Scientist: The target is a DUF1488 domain-containing protein from Burkholderiaceae: MEDSLLLEGNGYYCHCSVFEVKPGAWEASVLFERKSDHATGKTLIDGKRHKLSATFASRDEAMQAVSKYALDHAARDDTGL

The starting design is a 72-residue minibinder: SREARIRMRAANARLMLPYFRRRRKKSSGEIAELADQIIEGQEKILADPAAEDGTPTVIGELMMRYLDLVMQ

Here is the predicted structure of the unmutated complex.
């Protein structure tokens, strides 16, 4: 799995990213955008980034964690948008 | 832009397919069924990444259930 992944749910685009801050320590974040903003052709798209506070031992663990976080929050409209 | 979204969907499908195909080989039960459905959805995206037919949203729903099971 790569260091970035696009997920979609409940009217959101979820741009997930993971990055190794030091050997064996990964961090993760997700940028939420509303699909409706893209559909209306807006030049400036509002986005809200959530950084997960935990670190992870591997890329796969980080990506699984942020993917679950992103889809759960999108499903609840808990994105900050 | 719409073009950037289409490219991202296709790129994501190309990355997700080998991962889920490997996981499918090691899976059984509901996890395997979800992996099969995710694979089918990603193959559909690769066939027509510009389609606005809801497939990425269905994949998202499948991914939610899949992650719930594998992260238990």
């Amino acid at each position: 799995m790569e260091d970035s992944l696009l997920l979609e749910g409940n009217g959101y685009y979820c741009h997930c990213s993971v990055f190794e801050v030091k050997p064996g320590a990964w961090e993760a974040s997700v940028l939420f955008e509303r699909k409706s903003d893209h559909a209306t052709g807006k030049t400036l798209i509002d986005g809200k980034r959530h950084k997960l506070s935990a670190t992870f031992a591997s890329r796969d663990e980080a990506m699984q964690a942020v993917s679950k976080y992103a889809l759960d929050h999108a499903a609840r409209d808990d994105t900050g948008l | 832009s719409r073009e950037a979204r289409i490219r991202m969907r296709a790129a994501n499908a190309r990355l997700m397919l080998p991962y889920f195909r490997r996981r499918r080989k090691k899976s059984s039960g509901e996890i395997a069924e979800l992996a099969d459905q995710i694979i089918e959805g990603q193959e559909k995206i690769l066939a027509d990444p510009a389609a606005e037919d809801g497939t990425p949203t269905v994949i998202g729903e499948l991914m939610m259930r899949y992650l719930d099971l594998v992260m238990q």

Where do they meet?

Colleague: Binder helix 1 lies along the target's N-terminal strand, around L5, L6 and E8. Binder helix 3 meets a target helical face running from Q64 to A75. Every structure and outcome here is computed, not measured.

Scientist: Binder L15, in helix 1, touches target E2, and M64, in helix 3, rests against target L71 and A75. What does L15→M/M64→E do?

Colleague: Predicted affinity falls. M15 touches target L6, but E64 has no stable partner, and binder R5 and N12 lose hydrogen bonds. Glutamate may be unwelcome on a nonpolar patch beside target D72.

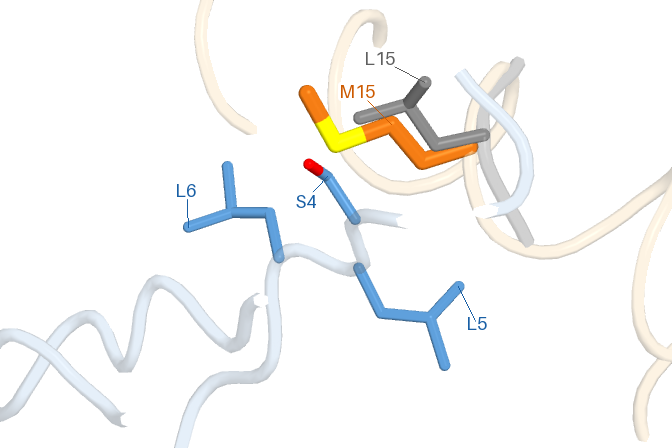
L15→M near target S4, L5 and L6, with the old binder overlaid on the new pose (old side chain gray, new orange, target blue). Dashes in these pictures mark polar contacts in a single prediction; only those that persist from model to model count as bonds in the text.

Scientist: In helix 3, G60 grazes target E8 and L71, while D68 forms a salt bridge with target K68, near D72. And G60→A/D68→S?

Colleague: That mutant is expected to reduce affinity. Alanine adds little, and serine gives up the salt bridge, a plausible cost. Hydrogen bonds from binder R5 and T57 also disappear.

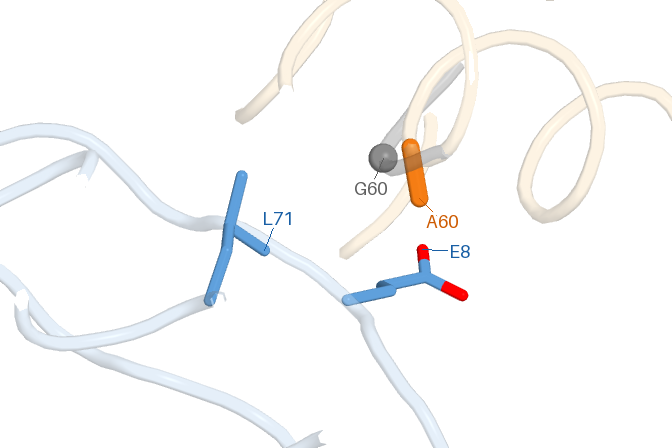
G60→A beside target E8 and L71.

Scientist: What about L15→F alone, at the contact with target E2?

Colleague: Predicted affinity drops. The ring settles against target L5 instead, which doesn't explain the loss.

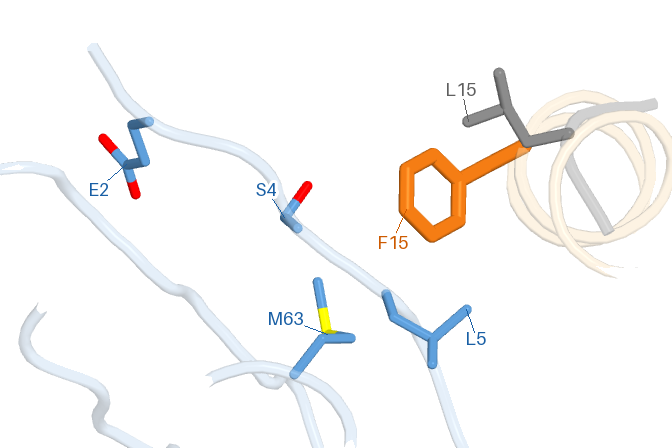
L15→F with target E2, S4, L5 and M63.

Scientist: Helix 3's L67 nestles against target Q64, S67 and K68. How does L67→I fare?

Colleague: Predicted affinity falls sharply, and no reliable pose emerges. Isoleucine is the same size but branches nearer the backbone, so shape probably matters here.

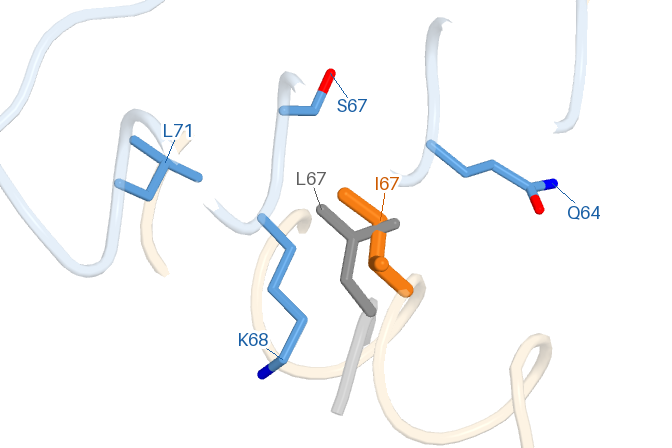
L67→I with target Q64, S67, K68 and L71.

Scientist: And L15→Y/P56→N? The leucine touches target E2, and the proline, in helix 3, touches target E8.

Colleague: The pair is expected to reduce affinity. Y15 only skims the target. N56 hydrogen-bonds to target E8, but binder T57 loses its bond to target K35, perhaps offsetting that gain.

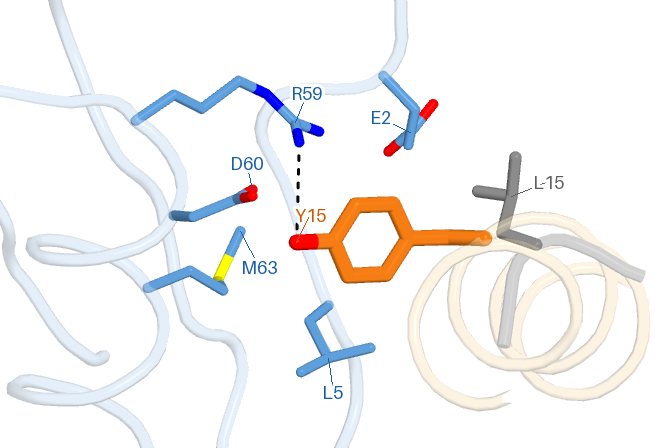
L15→Y near target E2, L5, D60 and M63.

Scientist: Helix 1's R9 forms a salt bridge with target E8, near K35. What if R9→Y/L67→K changes both it and the leucine on the target helix?

Colleague: Predicted affinity falls. The binder docks differently, with Y9 hydrogen-bonding to target D3 and K67 reaching target H15, S17 and L31. Two anchors of the original pose may have gone.

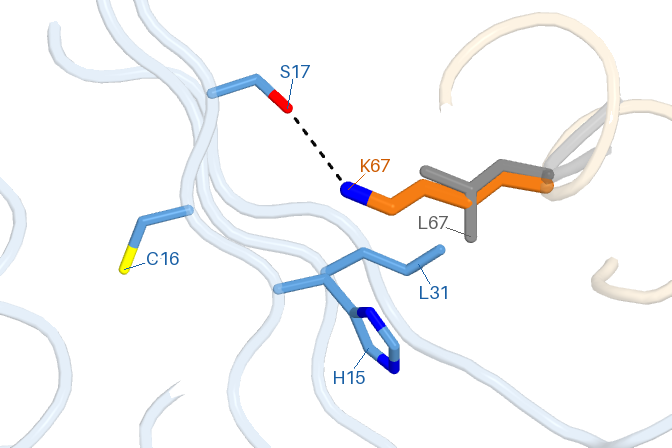
L67→K near target H15, S17 and L31, with the old binder overlaid on the new pose.

Scientist: Binder N12 lies against target L6 and hydrogen-bonds to its backbone, while R9 and T57 engage target E8 and K35. What about R9→K/N12→F/T57→E?

Colleague: A large fall in affinity is predicted, with no dependable placement. Phenylalanine's side chain cannot make that hydrogen bond, though any of the substitutions could be responsible.

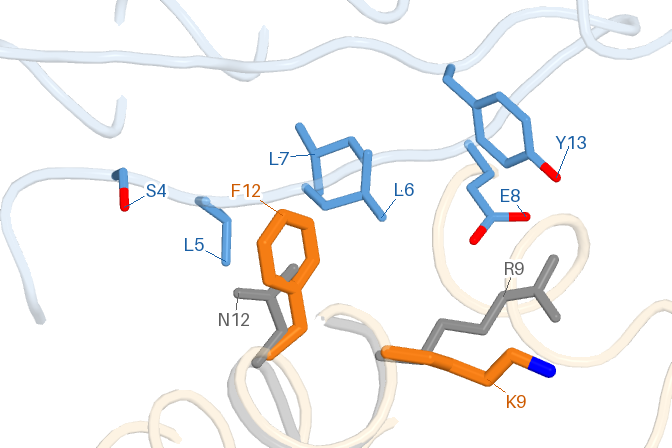
N12→F and R9→K near target L6, E8 and Y13, with the mutant overlaid on the earlier pose.

Scientist: And R9→K/L15→F, at the contacts with target E8 and E2?

Colleague: Predicted affinity falls, and the pose is uncertain. Lysine keeps the charge with less reach, but L15→F is unfavorable alone, so lysine's share is unclear.

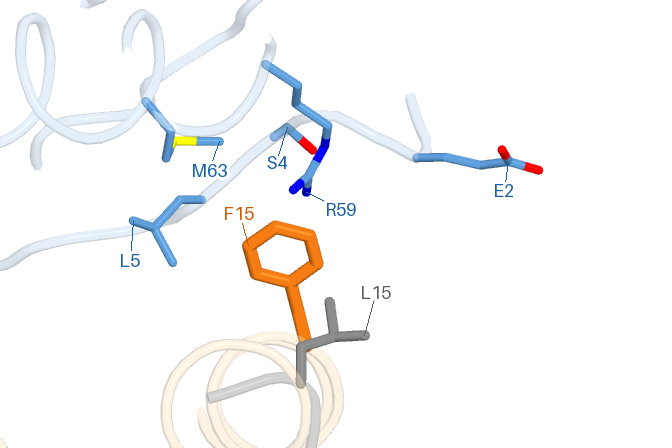
L15→F among target E2, L5, R59 and M63.

Scientist: R9→Y/L15→Y/L67→Y alters those same contacts, plus the one at target Q64, S67 and K68. What follows?

Colleague: It is expected to reduce affinity greatly. No convincing complex forms. The ring at binder position 67 may fit poorly, but its effect isn't isolated.

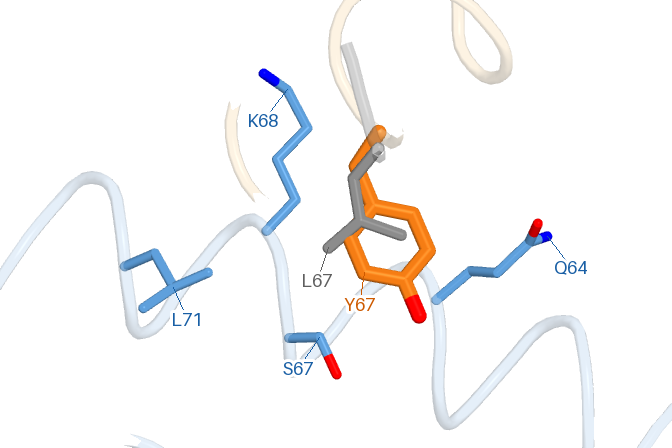
L67→Y beside target Q64, S67, K68 and L71.

Scientist: Helix 1's Y19 touches target M1 and hydrogen-bonds to target Q64. What does Y19→R do?

Colleague: Predicted affinity rises, and this mutant replaces the starting design as the running best. R19 sits near the like-charged target R59, and binder T57 loses its hydrogen bond, but binder R23 gains a salt bridge with target D60. The benefit may be indirect.

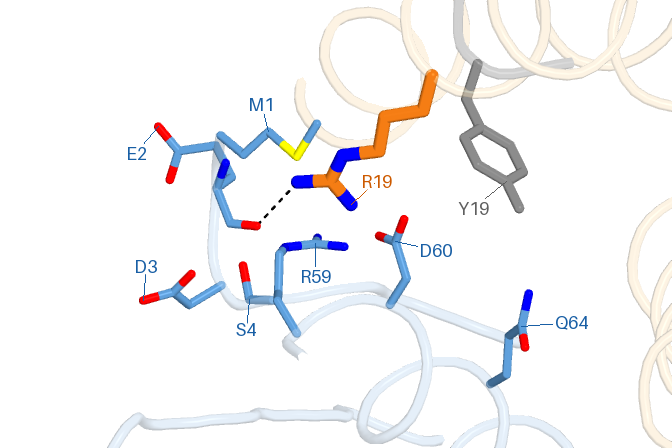
Y19→R with target M1, R59, D60 and Q64.

Scientist: On that background, what about L67→W, where leucine meets target Q64, S67 and K68?

Colleague: Predicted affinity falls steeply, and the binder can't be placed with confidence. Tryptophan is probably too bulky there.

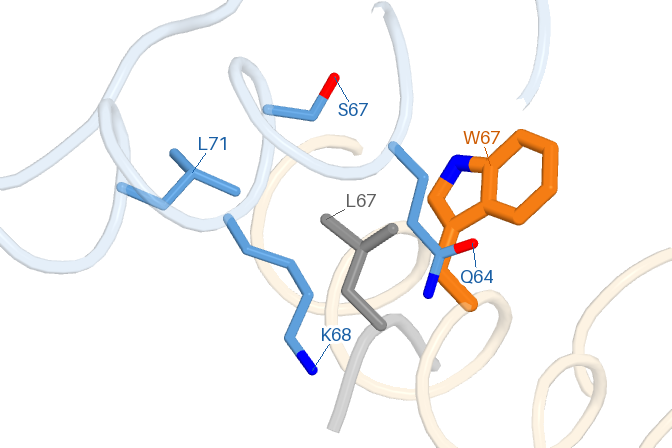
L67→W near target Q64, S67, K68 and L71.

Scientist: In the running best, helix 1's R5 touches target Y13, L15 has no lasting contact, and M64 touches target L71. How does R5→L/L15→Y/M64→R fare?

Colleague: It is expected to enhance affinity, and all three carry forward. Binder L5 keeps the Y13 contact, while Y15 meets target L5 and hydrogen-bonds to R59. R64 lies across target L71 and A75 and forms a salt bridge with D72, despite nearby R76. Binder T57 regains its hydrogen bond as R23 loses its bridge. Arginine plausibly suits a nonpolar patch with an acidic edge, though the credit can't be divided.

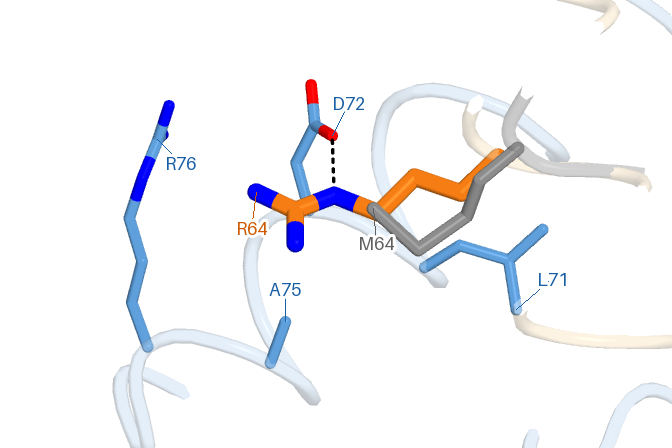
M64→R with target L71, D72, A75 and R76.

Scientist: Binder L5 touches target Y13, and N12 contacts target L5 and L6, bonding to the latter's backbone. And L5→I/N12→D?

Colleague: Predicted affinity rises, giving a new running best. I5 touches both target L6 and Y13, and D12 keeps the backbone bond. Binder M8 gains target H15, while Y15 leaves target L5. Snugger packing on the strands may explain it.

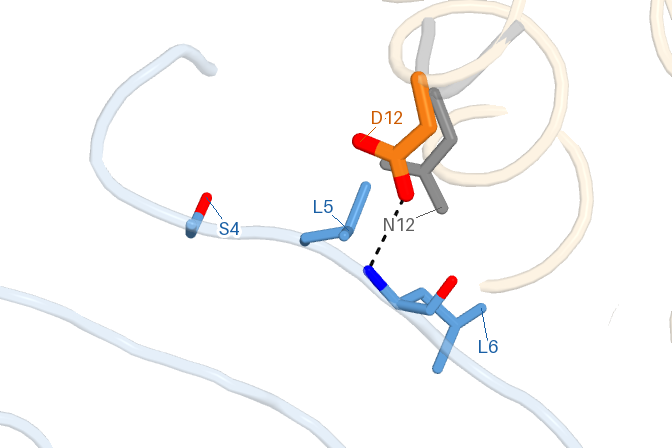
N12→D beside target S4, L5 and L6.

Scientist: Helix 1's M16 rests on target L5, and R64 engages target L71 and D72. What about M16→N/R64→M?

Colleague: Affinity is predicted to fall. N16 hardly reaches target L5, and M64 touches target L71 and A75 without a salt bridge. Either loss could matter.

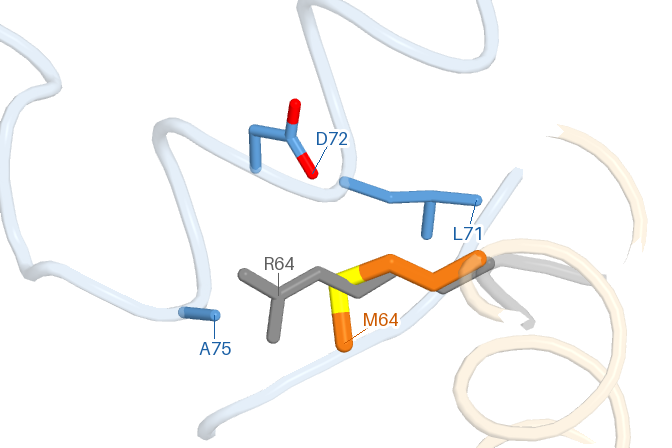
R64→M near target L71, D72 and A75.

Scientist: And M16→N/P18→A/L67→W? M16 touches target L5, helix 1's P18 has no regular partner, and L67 meets the target helix.

Colleague: That is expected to reduce affinity severely. N16 only brushes target L5, A18 stays unengaged, and W67 touches target Q64 and K68 but not S67. The tryptophan could suffice, given its effect alone.

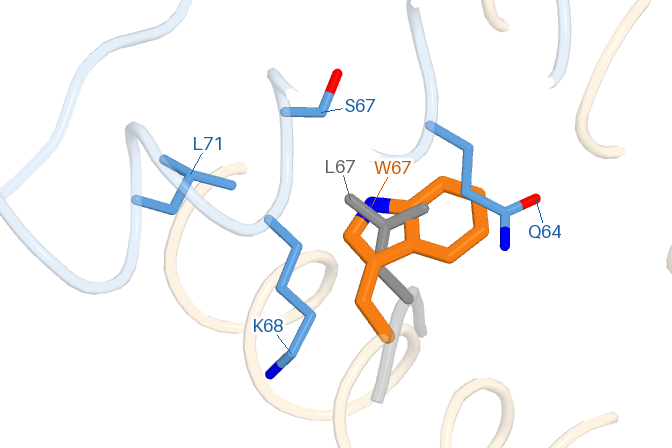
L67→W among target Q64, S67, K68 and L71.

Scientist: Binder M63, in helix 3, just grazes target L71. What does M63→W do?

Colleague: Predicted affinity falls. The ring contacts target L5, L7 and L71, so the added packing leaves the result unexplained.

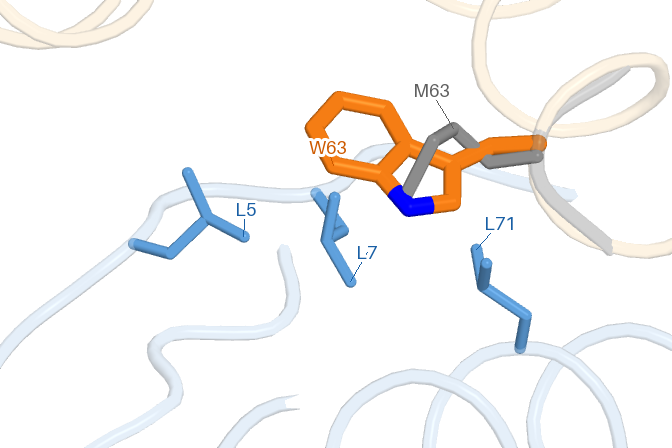
M63→W with target L5, L7 and L71.

Scientist: The binder's terminal S1 and helix 3's V70 lightly touch target H38 and Q64, respectively, and R9 pairs with target E8. How about S1→N/R9→E/V70→S?

Colleague: Predicted affinity plunges, leaving no trustworthy pose. Repulsion between E9 and target E8 is a likely contributor.

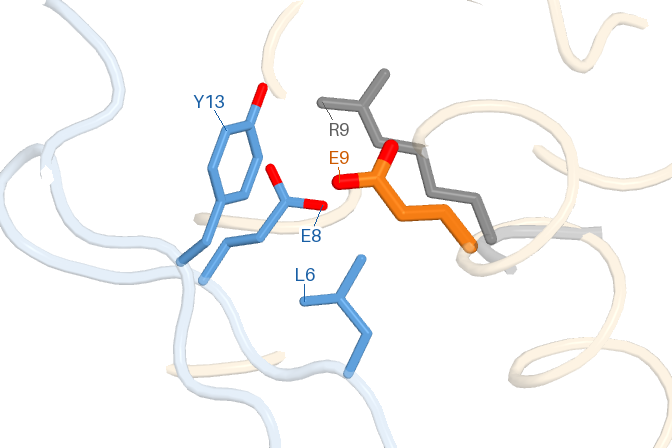
R9→E near target L6, E8 and Y13, with the mutant overlaid on the earlier pose.

Scientist: M16→H/P56→D/R64→T changes residues touching target L5, E8, and L71 with D72, respectively. What happens?

Colleague: A large reduction in affinity is expected. H16 still touches target L5, but D56 puts negative charge beside target E8, T64 scarcely reaches target L71, and T57 loses its hydrogen bond. Repulsion and the missing D72 bridge probably add up.

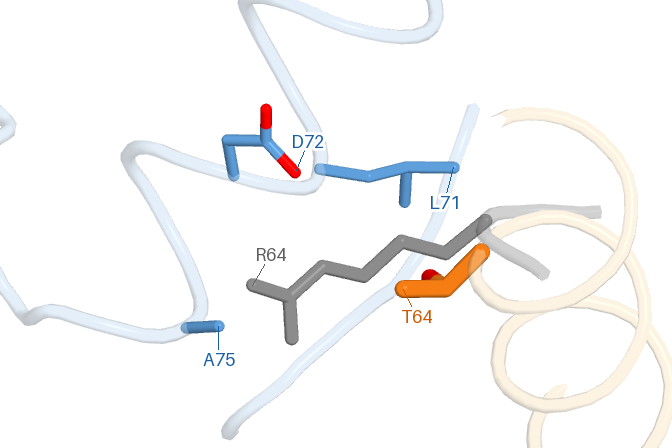
R64→T beside target L71, D72 and A75.

Scientist: And R64→M alone, replacing the arginine at target L71 and D72?

Colleague: Predicted affinity falls. Methionine covers target L71 and A75 but cannot pair with D72. This suggests the salt bridge matters, consistent with the glutamate and threonine mutants here.

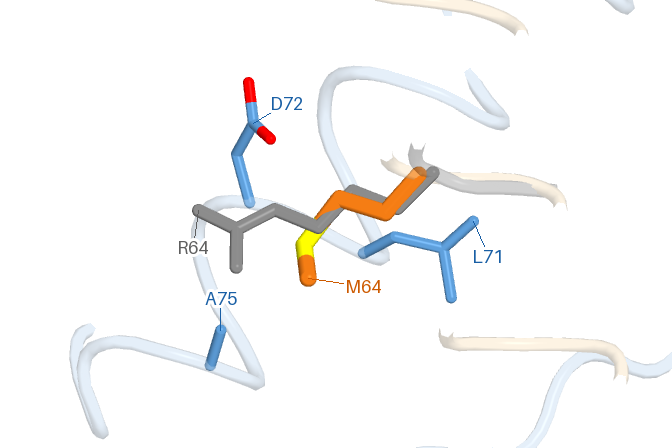
R64→M with target L71, D72 and A75.

Scientist: Which design is best overall?

Colleague: The one carrying R5→I/N12→D/L15→Y/Y19→R/M64→R. Its predicted affinity is far above the start's, and its interface is confidently modelled: SREAIIRMRAADARYMLPRFRRRRKKSSGEIAELADQIIEGQEKILADPAAEDGTPTVIGELMRRYLDLVMQ

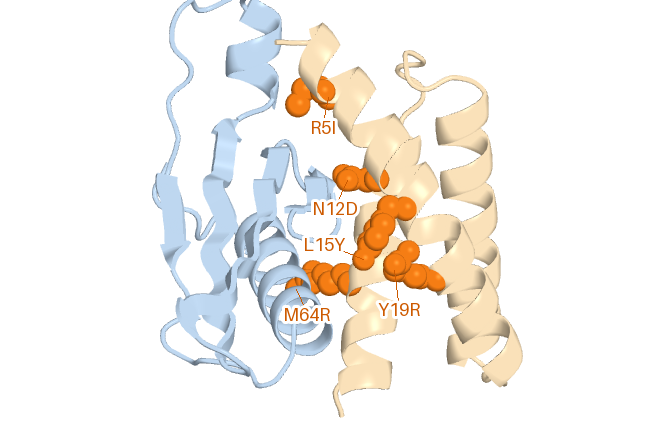
The final complex, with the target pale blue, the binder pale orange and the changed side chains as orange spheres.

Scientist: So what does this target want from a binder?

Colleague: On binder helix 1, the predictions favor nonpolar side chains at 5, 8 and 16 against target L5, L6, Y13 and H15. They also favor arginine at 9 for target E8, and a small polar residue at 12 for the target L6 backbone. Y15 and R19 belong to the favored design, though their roles are less clear.

On helix 3, they favor leucine specifically at 67, and arginine at 64, reaching over target L71 to D72. Binder D68 pairs with target K68, with P56, T57 and M71 supplying further contacts.

They argue against reshaping or enlarging binder L67, against phenylalanine at 15 and against tryptophan at 63. With less certainty, since those substitutions come in combinations, they disfavor acids facing target E8 and giving up the bridge to target K68.